The target is a DUF503 domain-containing protein from Chloroflexota.

Target sequence: MPIVSCWLELDLPSRTLKEKRSIVKHIVNRVRQHFNVAAAEMELQDVVGSATLCFVTVSNDYRYAEGLLEQVVAWVERERPDVVIVEYSIEEV

Starting nanobody, numbered sequentially rather than by an antibody scheme: QVQLVESGGGLVQAGGSLRLSCAASGSISDFKRTGWYRQAPGKQRELVAAIYSSGRIIYADSVKGRFTLSRDNAKNTVYLQMNSLKPEDTAVYYCNVYDNIWYWGQGTQVTVSS

Predicted complex (target, then binder):
């Protein structure tokens, strides 16, 4: 059953937790608006300069789900050039 | 700590090809992200291609299918093969590495004439 997740490791330009939460909220909300994925911050909630995000989608076609999630990664790269995607992984759940 | 040396830029006619090289001190495979950016006059610097430690590669839409990023670990070098060049590809091309901070090369000029 292809339920597919994408984990993003981010380094952020934020200097306060308020700034960080604003950046993360912007990314999460905009990704949900543009892509058929569930999205959340998963780890490092109390770390000012870092975040771990997860996006999840379901499809009967693994390649389609993987492609959608790679489009999400590319979109974040383009829309938030101030944020560094340090690494990402895509895994079937 | 990381030093990057770019080469391979120059003047080329539209439809032509160039191969850019970026040689790094230290192992590129140990860095989380290595990539190429470009900046045309009066424009913001934009991502061209990036490779992650996983081996996954992301390309900008404007270069997808024309440019190929590759890595030679034995030489600590990343390459950008640029085919079917267009005048709008004219820019200074920078390689970079992220390892807790950004390390940037000096840039190499690519000029595509009609």
């Amino acid at each position: 059953m292809p339920i597919v997740s994408c984990w993003l490791e981010l380094d952020l330009p934020s200097r306060t937790l308020k700034e960080k939460r604003s950046i993360v909220k912007h990314i999460v909300n905009r990704v949900r608006q543009h892509f058929n994925v569930a999205a959340a911050e998963m780890e490092l909630q109390d770390v000012v300069g870092s975040a771990t995000l997860c996006f999840v989608t379901v499809s009967n076609d693994y390649r389609y789900a993987e492609g959608l999630l790679e489009q999400v990664v590319a979109w974040v790269e383009r829309e938030r050039p101030d944020v560094v995607i340090v690494e990402y992984s895509i895994e079937e759940v | 700590q990381v030093q990057l040396v770019e080469s391979g830029g120059g003047l080329v006619q539209a439809g032509g090809s160039l191969r850019l090289s970026c040689a790094a001190s230290g192992s590129i495979s140990d860095f989380k992200r290595t990539g190429w950016y470009r900046q045309a006059p009066g424009k913001q610097r934009e991502l061209v291609a990036a490779i992650y430690s996983s081996g996954r590669i992301i390309y900008a839409d404007s270069v997808k299918g024309r440019f190929t990023l590759s890595r030679d670990n034995a030489k600590n070098t990343v390459y950008l093969q640029m085919n079917s060049l267009k005048p709008e590809d004219t820019a200074v091309y920078y390689c970079n590495v992220y390892d807790n901070i950004w390390y940037w090369g000096q840039g190499t000029q690519v000029t595509v004439s009609s």

Every structure and binding outcome discussed here is a computational prediction, not a measurement.

## Mutant 1

What does Y52R+I58N do to the starting template?

Prediction: The mutant is far less likely to bind, by the model, and has no reliable placement. In the template's CDR2, Tyr52 hydrogen-bonds to target Glu77 and lies against the target strand Ile85–Tyr88, while Ile58 touches target Val73, Ala74 and Tyr88. Polar replacements probably suit this largely nonpolar patch poorly, though their effects cannot be separated.

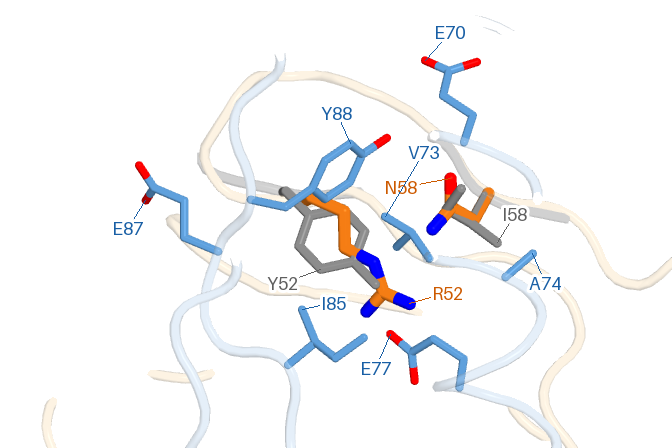
Y52R+I58N overlaid on the template's pose near target Val73, Glu77 and Tyr88, with old side chains gray, new ones orange and target residues blue. These views use one predicted model apiece and draw its polar contacts as dashes; the text counts only contacts that most of the models share.

## Mutant 2

How does Y52L fare alone?

Prediction: It is predicted to diminish binding sharply, leaving no dependable pose. Leucine is nonpolar but lacks tyrosine's ring and hydroxyl, so this template may need the ring's broad contact or its hydrogen bond to target Glu77.

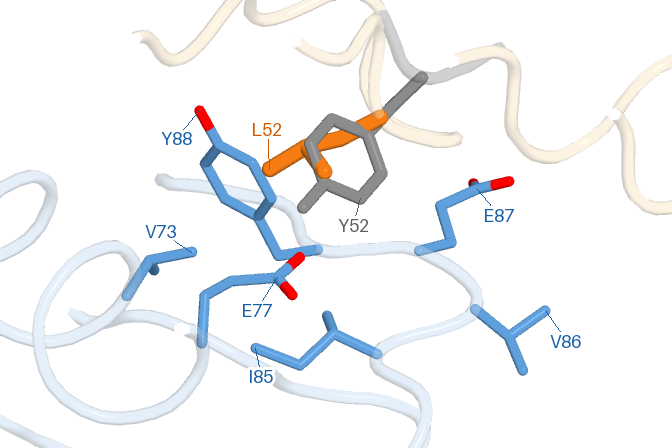
Y52L overlaid on the template's pose beside target Glu77 and Ile85–Tyr88.

## Mutant 3

What happens with R33L in CDR1?

Prediction: The mutation is predicted to be strongly deleterious, and the model cannot place the binder with confidence. Arg33 forms a salt bridge with Glu77 on the target's helix. Leucine cannot, which suggests that this charge pair anchors the complex.

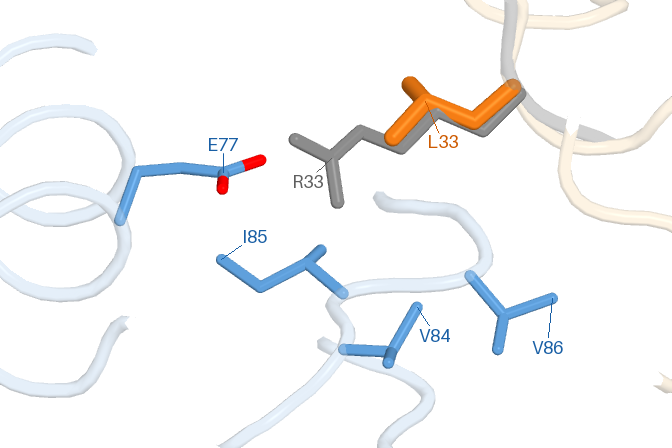
R33L overlaid on the template's pose near target Glu77 and Val84–Val86.

## Mutant 4

What about R56T in CDR2?

Prediction: Binding becomes much less likely, by the model, with no convincing pose. Arg56 pairs with target Glu66 and Glu70 and rests against target Tyr88. Short, neutral threonine cannot supply those salt bridges, on which this template appears to rely.

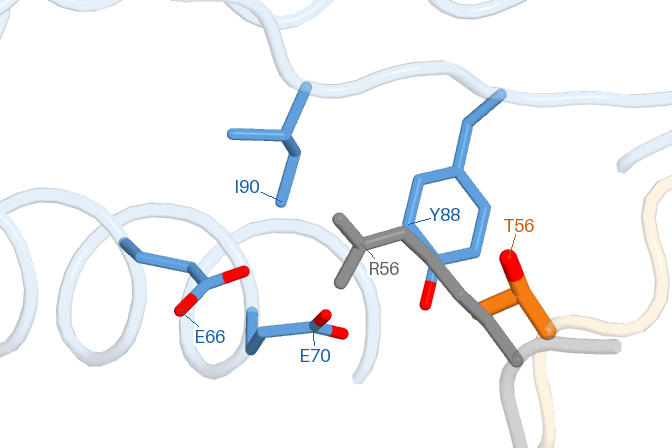
R56T with target Glu66, Glu70, Tyr88 and Ile90.

## Mutant 5

Where does Y52N+W102F lead?

Prediction: The pair is predicted to diminish binding greatly, and the pose is uncertain. Asparagine offers little nonpolar surface to the strand that Tyr52 covers, and phenylalanine shrinks the CDR3 ring touching target Val84. Either could contribute.

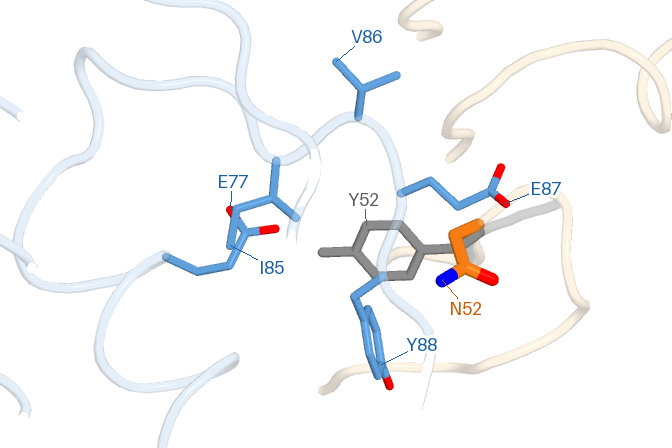
Y52N overlaid on the template's pose beside target Glu77 and Ile85–Tyr88.

## Mutant 6

What follows from R33W+Y98N?

Prediction: A strongly deleterious effect is predicted, with no trustworthy placement. Tryptophan cannot replace Arg33's salt bridge to target Glu77. In CDR3, Tyr98 hydrogen-bonds to target Asp11 and covers target Val84 and Val86, a span probably too long for asparagine. The template remains the starting design.

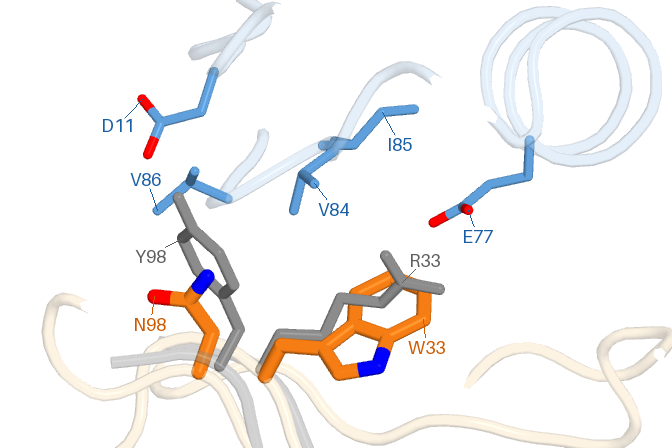
R33W+Y98N overlaid on the template's pose near target Asp11, Glu77 and Val84–Val86.

## Mutant 7

What does S53R do in CDR2?

Prediction: It is predicted to boost binding and becomes the template. Ser53 hydrogen-bonds to target Glu87, whereas Arg53 only grazes it, so the local contacts do not explain the gain. The binder's Lys32 does acquire a salt bridge with target Asp11, and extra positive charge may suit this acidic surface.

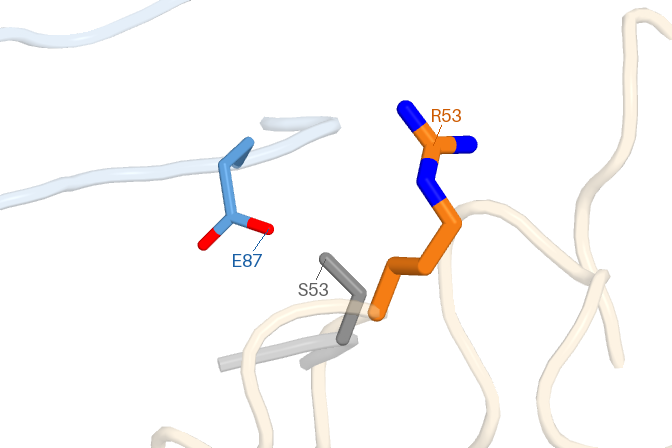
S53R beside target Glu87.

## Mutant 8

How does the new template respond to Y59R?

Prediction: The mutant is less likely to bind, by the model, and is set aside. Tyr59 in CDR2 only brushes target Ala74, and Arg59 finds no lasting partner. The neighboring binder residue Ile58 loses contact with target Tyr88, so the cost may be indirect.

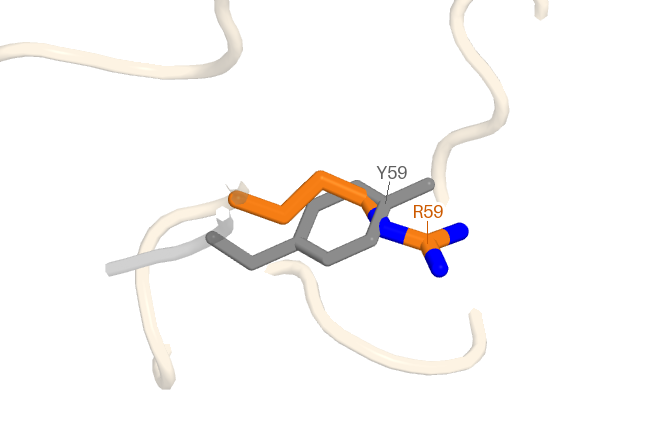
Y59R, with no target residue close enough to be drawn.

## Mutant 9

What comes of I58A?

Prediction: The mutation is predicted to be beneficial and is carried forward. Alanine gives up isoleucine's contacts with target Val73 and Ala74 but touches target Tyr88. Target Glu77 changes hydrogen-bond partners, from the binder's Tyr52 to its framework Tyr37. The smaller side chain may let the binder settle differently against the helix.

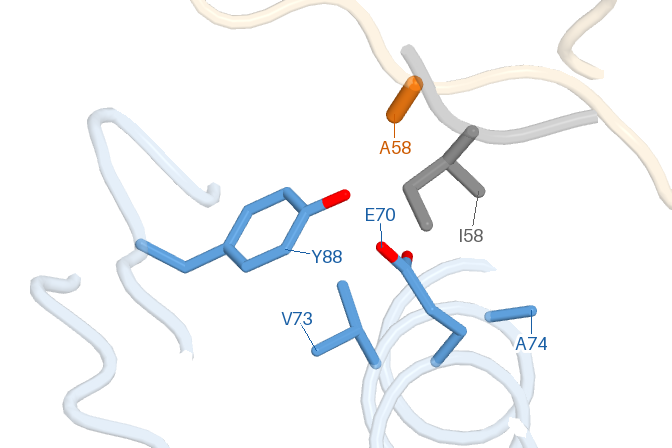
I58A with target Glu70, Val73, Ala74 and Tyr88.

## Mutant 10

What is the effect of R33L+N100S?

Prediction: The model finds binding far less likely and settles on no reliable pose. Arg33 now both pairs with target Glu77 and hydrogen-bonds to the backbone of target Ile85, and leucine's side chain can do neither. Asn100 in CDR3 hardly reaches target Asp11, so R33L, already costly alone, is the likelier cause.

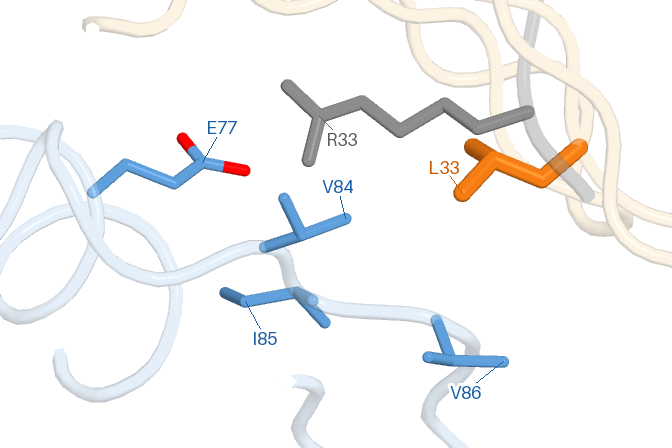
R33L near target Glu77 and Val84–Val86.

## Mutant 11

How does R56T+A58M turn out?

Prediction: Together they are predicted to boost binding, and both join the template. Thr56 loses arginine's hydrogen bond to the backbone of target Tyr88 but still leans on that residue. Flexible Met58 extends alanine's Tyr88 contact to target Val73 and Glu77.

Why might R56T behave differently from before? In the template it is made from, Arg56 already lacks its original salt bridges, so there is probably less to lose. Neither mutation can be credited alone.

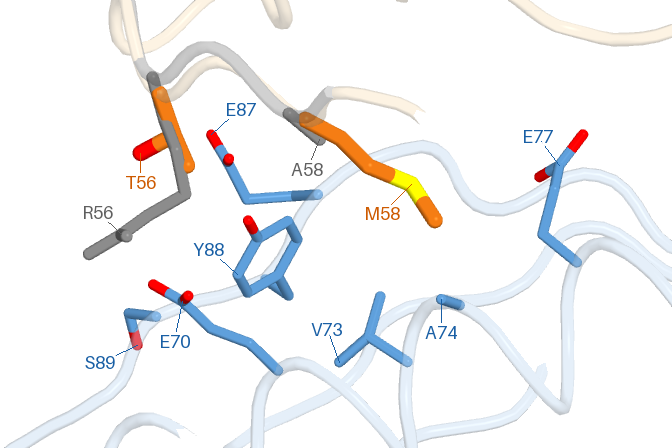
R56T+A58M with target Val73, Glu77, Glu87 and Tyr88.

## Mutant 12

What does Y52L+N100G bring?

Prediction: This mutant is more likely to bind, by the model, and becomes the template. Leu52 retains tyrosine's contacts with target Val86–Tyr88, though not Ile85, while Gly100 drops a marginal contact with target Asp11. The binder's Arg53 gains a salt bridge with target Glu9 and a backbone-to-backbone hydrogen bond with target Val86. Its Thr56 gains a hydrogen bond to target Glu87, and its Met58 leaves target Val73 and Glu77.

CDR2 seems to fit more closely along the strand. Leucine may be acceptable now because Tyr52 has already lost its bond to Glu77, though N100G could also matter.

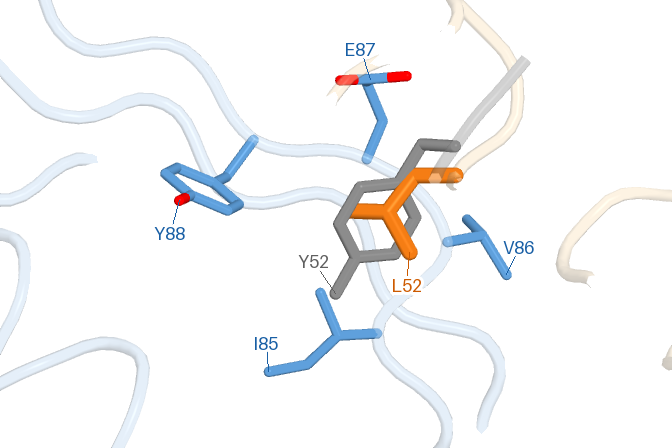
Y52L against target Ile85–Tyr88.

## Mutant 13

What changes with I57P in CDR2?

Prediction: The mutation is predicted to be roughly neutral and is not kept. Isoleucine and proline both just skim target Tyr88, which may explain the tolerance. The binder's Met58 loses its Tyr88 contact at little apparent cost.

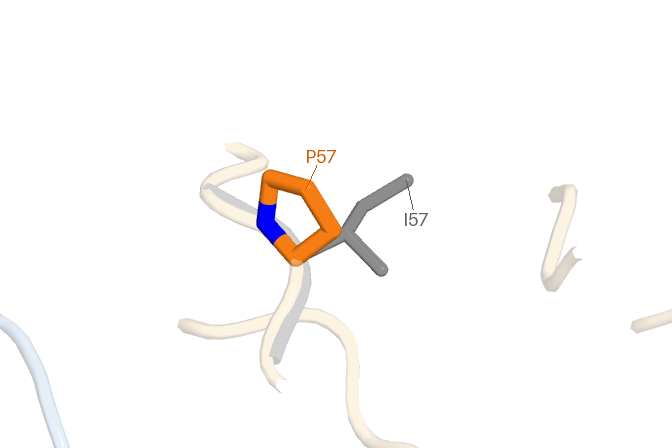
I57P, with no target residue close enough to be drawn.

## Mutant 14

What if the mutation is R33E?

Prediction: It is predicted to diminish binding severely, with no credible pose. Glutamate's side chain can replace neither arginine's salt bridge to target Glu77 nor its hydrogen bond to the target's Ile85 backbone. Its negative charge probably repels Glu77 as well.

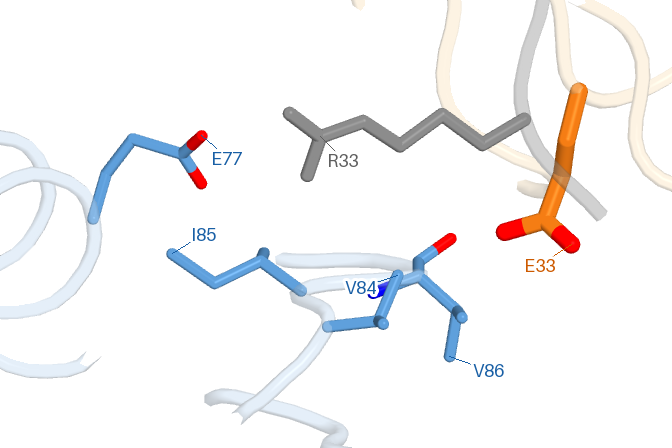
R33E overlaid on the template's pose near target Glu77 and Val84–Val86.

## Mutant 15

How does M58R compare with the template?

Prediction: The mutant is much less likely to bind, by the model. Arg58 keeps methionine's contact with target Tyr88, reaches target Val73 and forms a salt bridge with target Glu77. However, Glu77 loses its hydrogen bond with the binder's Tyr37 and its contact with framework Leu47. The new charge pair seems to displace more useful interactions.

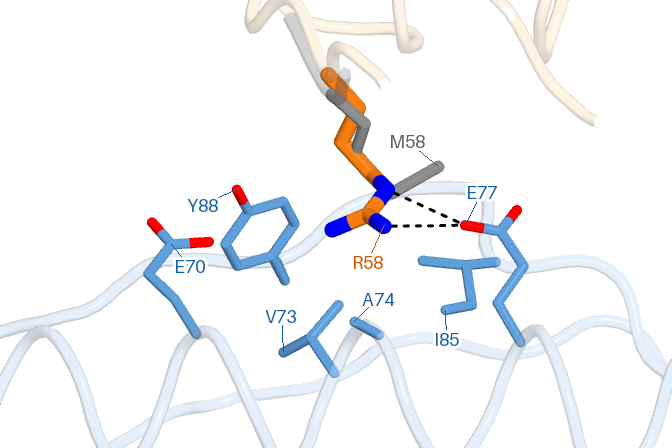
M58R with target Val73, Glu77 and Tyr88.

## Mutant 16

What results from S54K+Y98W?

Prediction: The pair is predicted to be beneficial and enters the template. In CDR2, Lys54 keeps serine's backbone hydrogen bond to target Glu87 and trades the side-chain bond for packing against it. Trp98 preserves tyrosine's hydrogen bond to target Asp11 and its contacts with Asp11 and Val84, but not Val86. The binder's Thr56 adds a hydrogen bond to the target's Tyr88 backbone. Added positive charge or the larger ring could help, but neither is isolated.

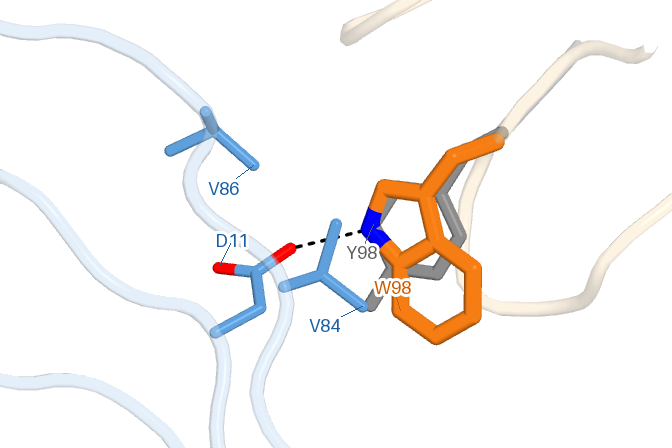
Y98W with target Asp11, Val84 and Val86.

## Mutant 17

What happens with L52S+M58S?

Prediction: Binding is predicted to diminish steeply, and the binder has no clear placement. In the template, Leu52 spans target Ile85–Tyr88 and Met58 rests on target Tyr88. Two small polar serines probably leave this surface poorly covered. Since alanine serves at position 58 in an earlier template, position 52 may matter more.

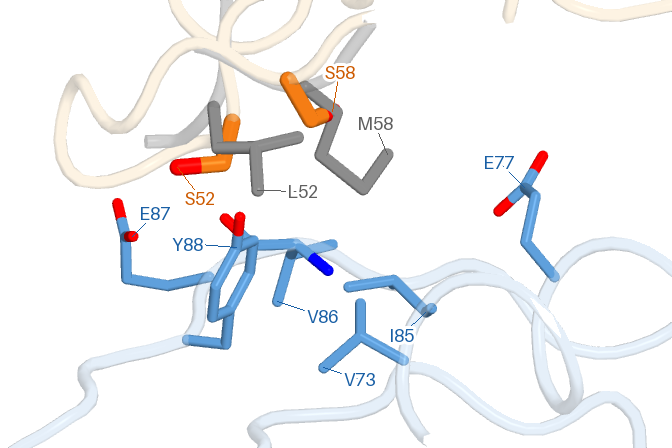
L52S+M58S overlaid on the template's pose near target Val73, Glu77 and Ile85–Tyr88.

## Mutant 18

What does K32R+R33Q do in CDR1?

Prediction: The combination is predicted to be highly deleterious and is not adopted. Arg32 reproduces lysine's salt bridge with target Asp11 and contact with target Val86. Gln33 keeps the hydrogen bond to the target's Ile85 backbone and touches target Val84, while the binder's Met58 reaches Ile85. The salt bridge to target Glu77 is gone, and that loss is the likeliest explanation.

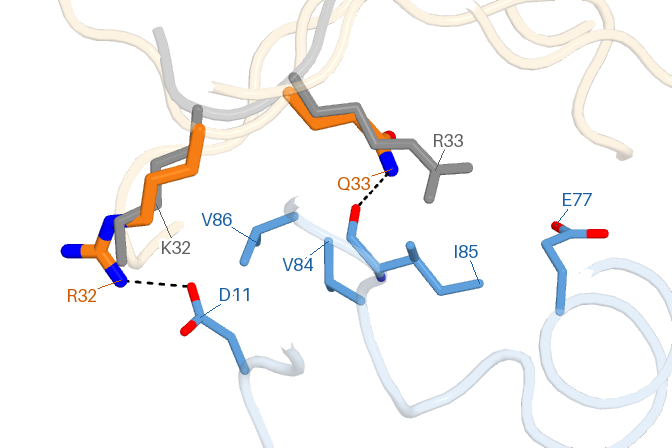
K32R+R33Q with target Asp11, Glu77 and Val84–Val86.

## What the target asks of a binder

The best design is mutant 16, which carries Y52L+S53R+S54K+R56T+I58M+Y98W+N100G relative to the start. By the model, it is far more likely to bind than the starting nanobody, and its interface is predicted with confidence.

Final sequence: QVQLVESGGGLVQAGGSLRLSCAASGSISDFKRTGWYRQAPGKQRELVAAILRKGTIMYADSVKGRFTLSRDNAKNTVYLQMNSLKPEDTAVYYCNVWDGIWYWGQGTQVTVSS

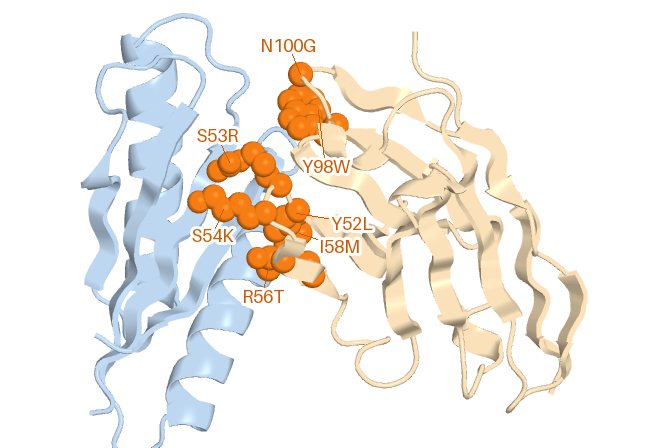
The whole final complex, with the target pale blue, the binder pale orange and side chains that differ from the start as orange spheres.

The predictions favor a binder that covers the target's Val84–Tyr88 strand and meets the surrounding acidic residues with well-placed positive charges. The clearest preference is for binder Arg33, which links target Glu77 to the Ile85 backbone; every mutant replacing it fares far worse. Binder Lys32 and Arg53 complement target Asp11 and Glu9.

Along the strand, the model favors a sizable nonpolar residue at binder position 52, with Arg53, Lys54 and Thr56 supplying hydrogen bonds to target Val86–Tyr88. Position 58 suits a nonpolar side chain, such as alanine or methionine, against target Tyr88. Aromatic residues at binder positions 98 and 102 cover target Val84, with the one at 98 also donating a hydrogen bond to target Asp11.

The predictions argue against removing the positive charge at binder position 33, placing polar residues at 52, or adding arginine at 59 or at 58, where it appears to disturb the framework's contacts with target Glu77. They favor Leu52 and Thr56 only alongside other mutations, since each is strongly deleterious, by the model, when made alone in the starting design.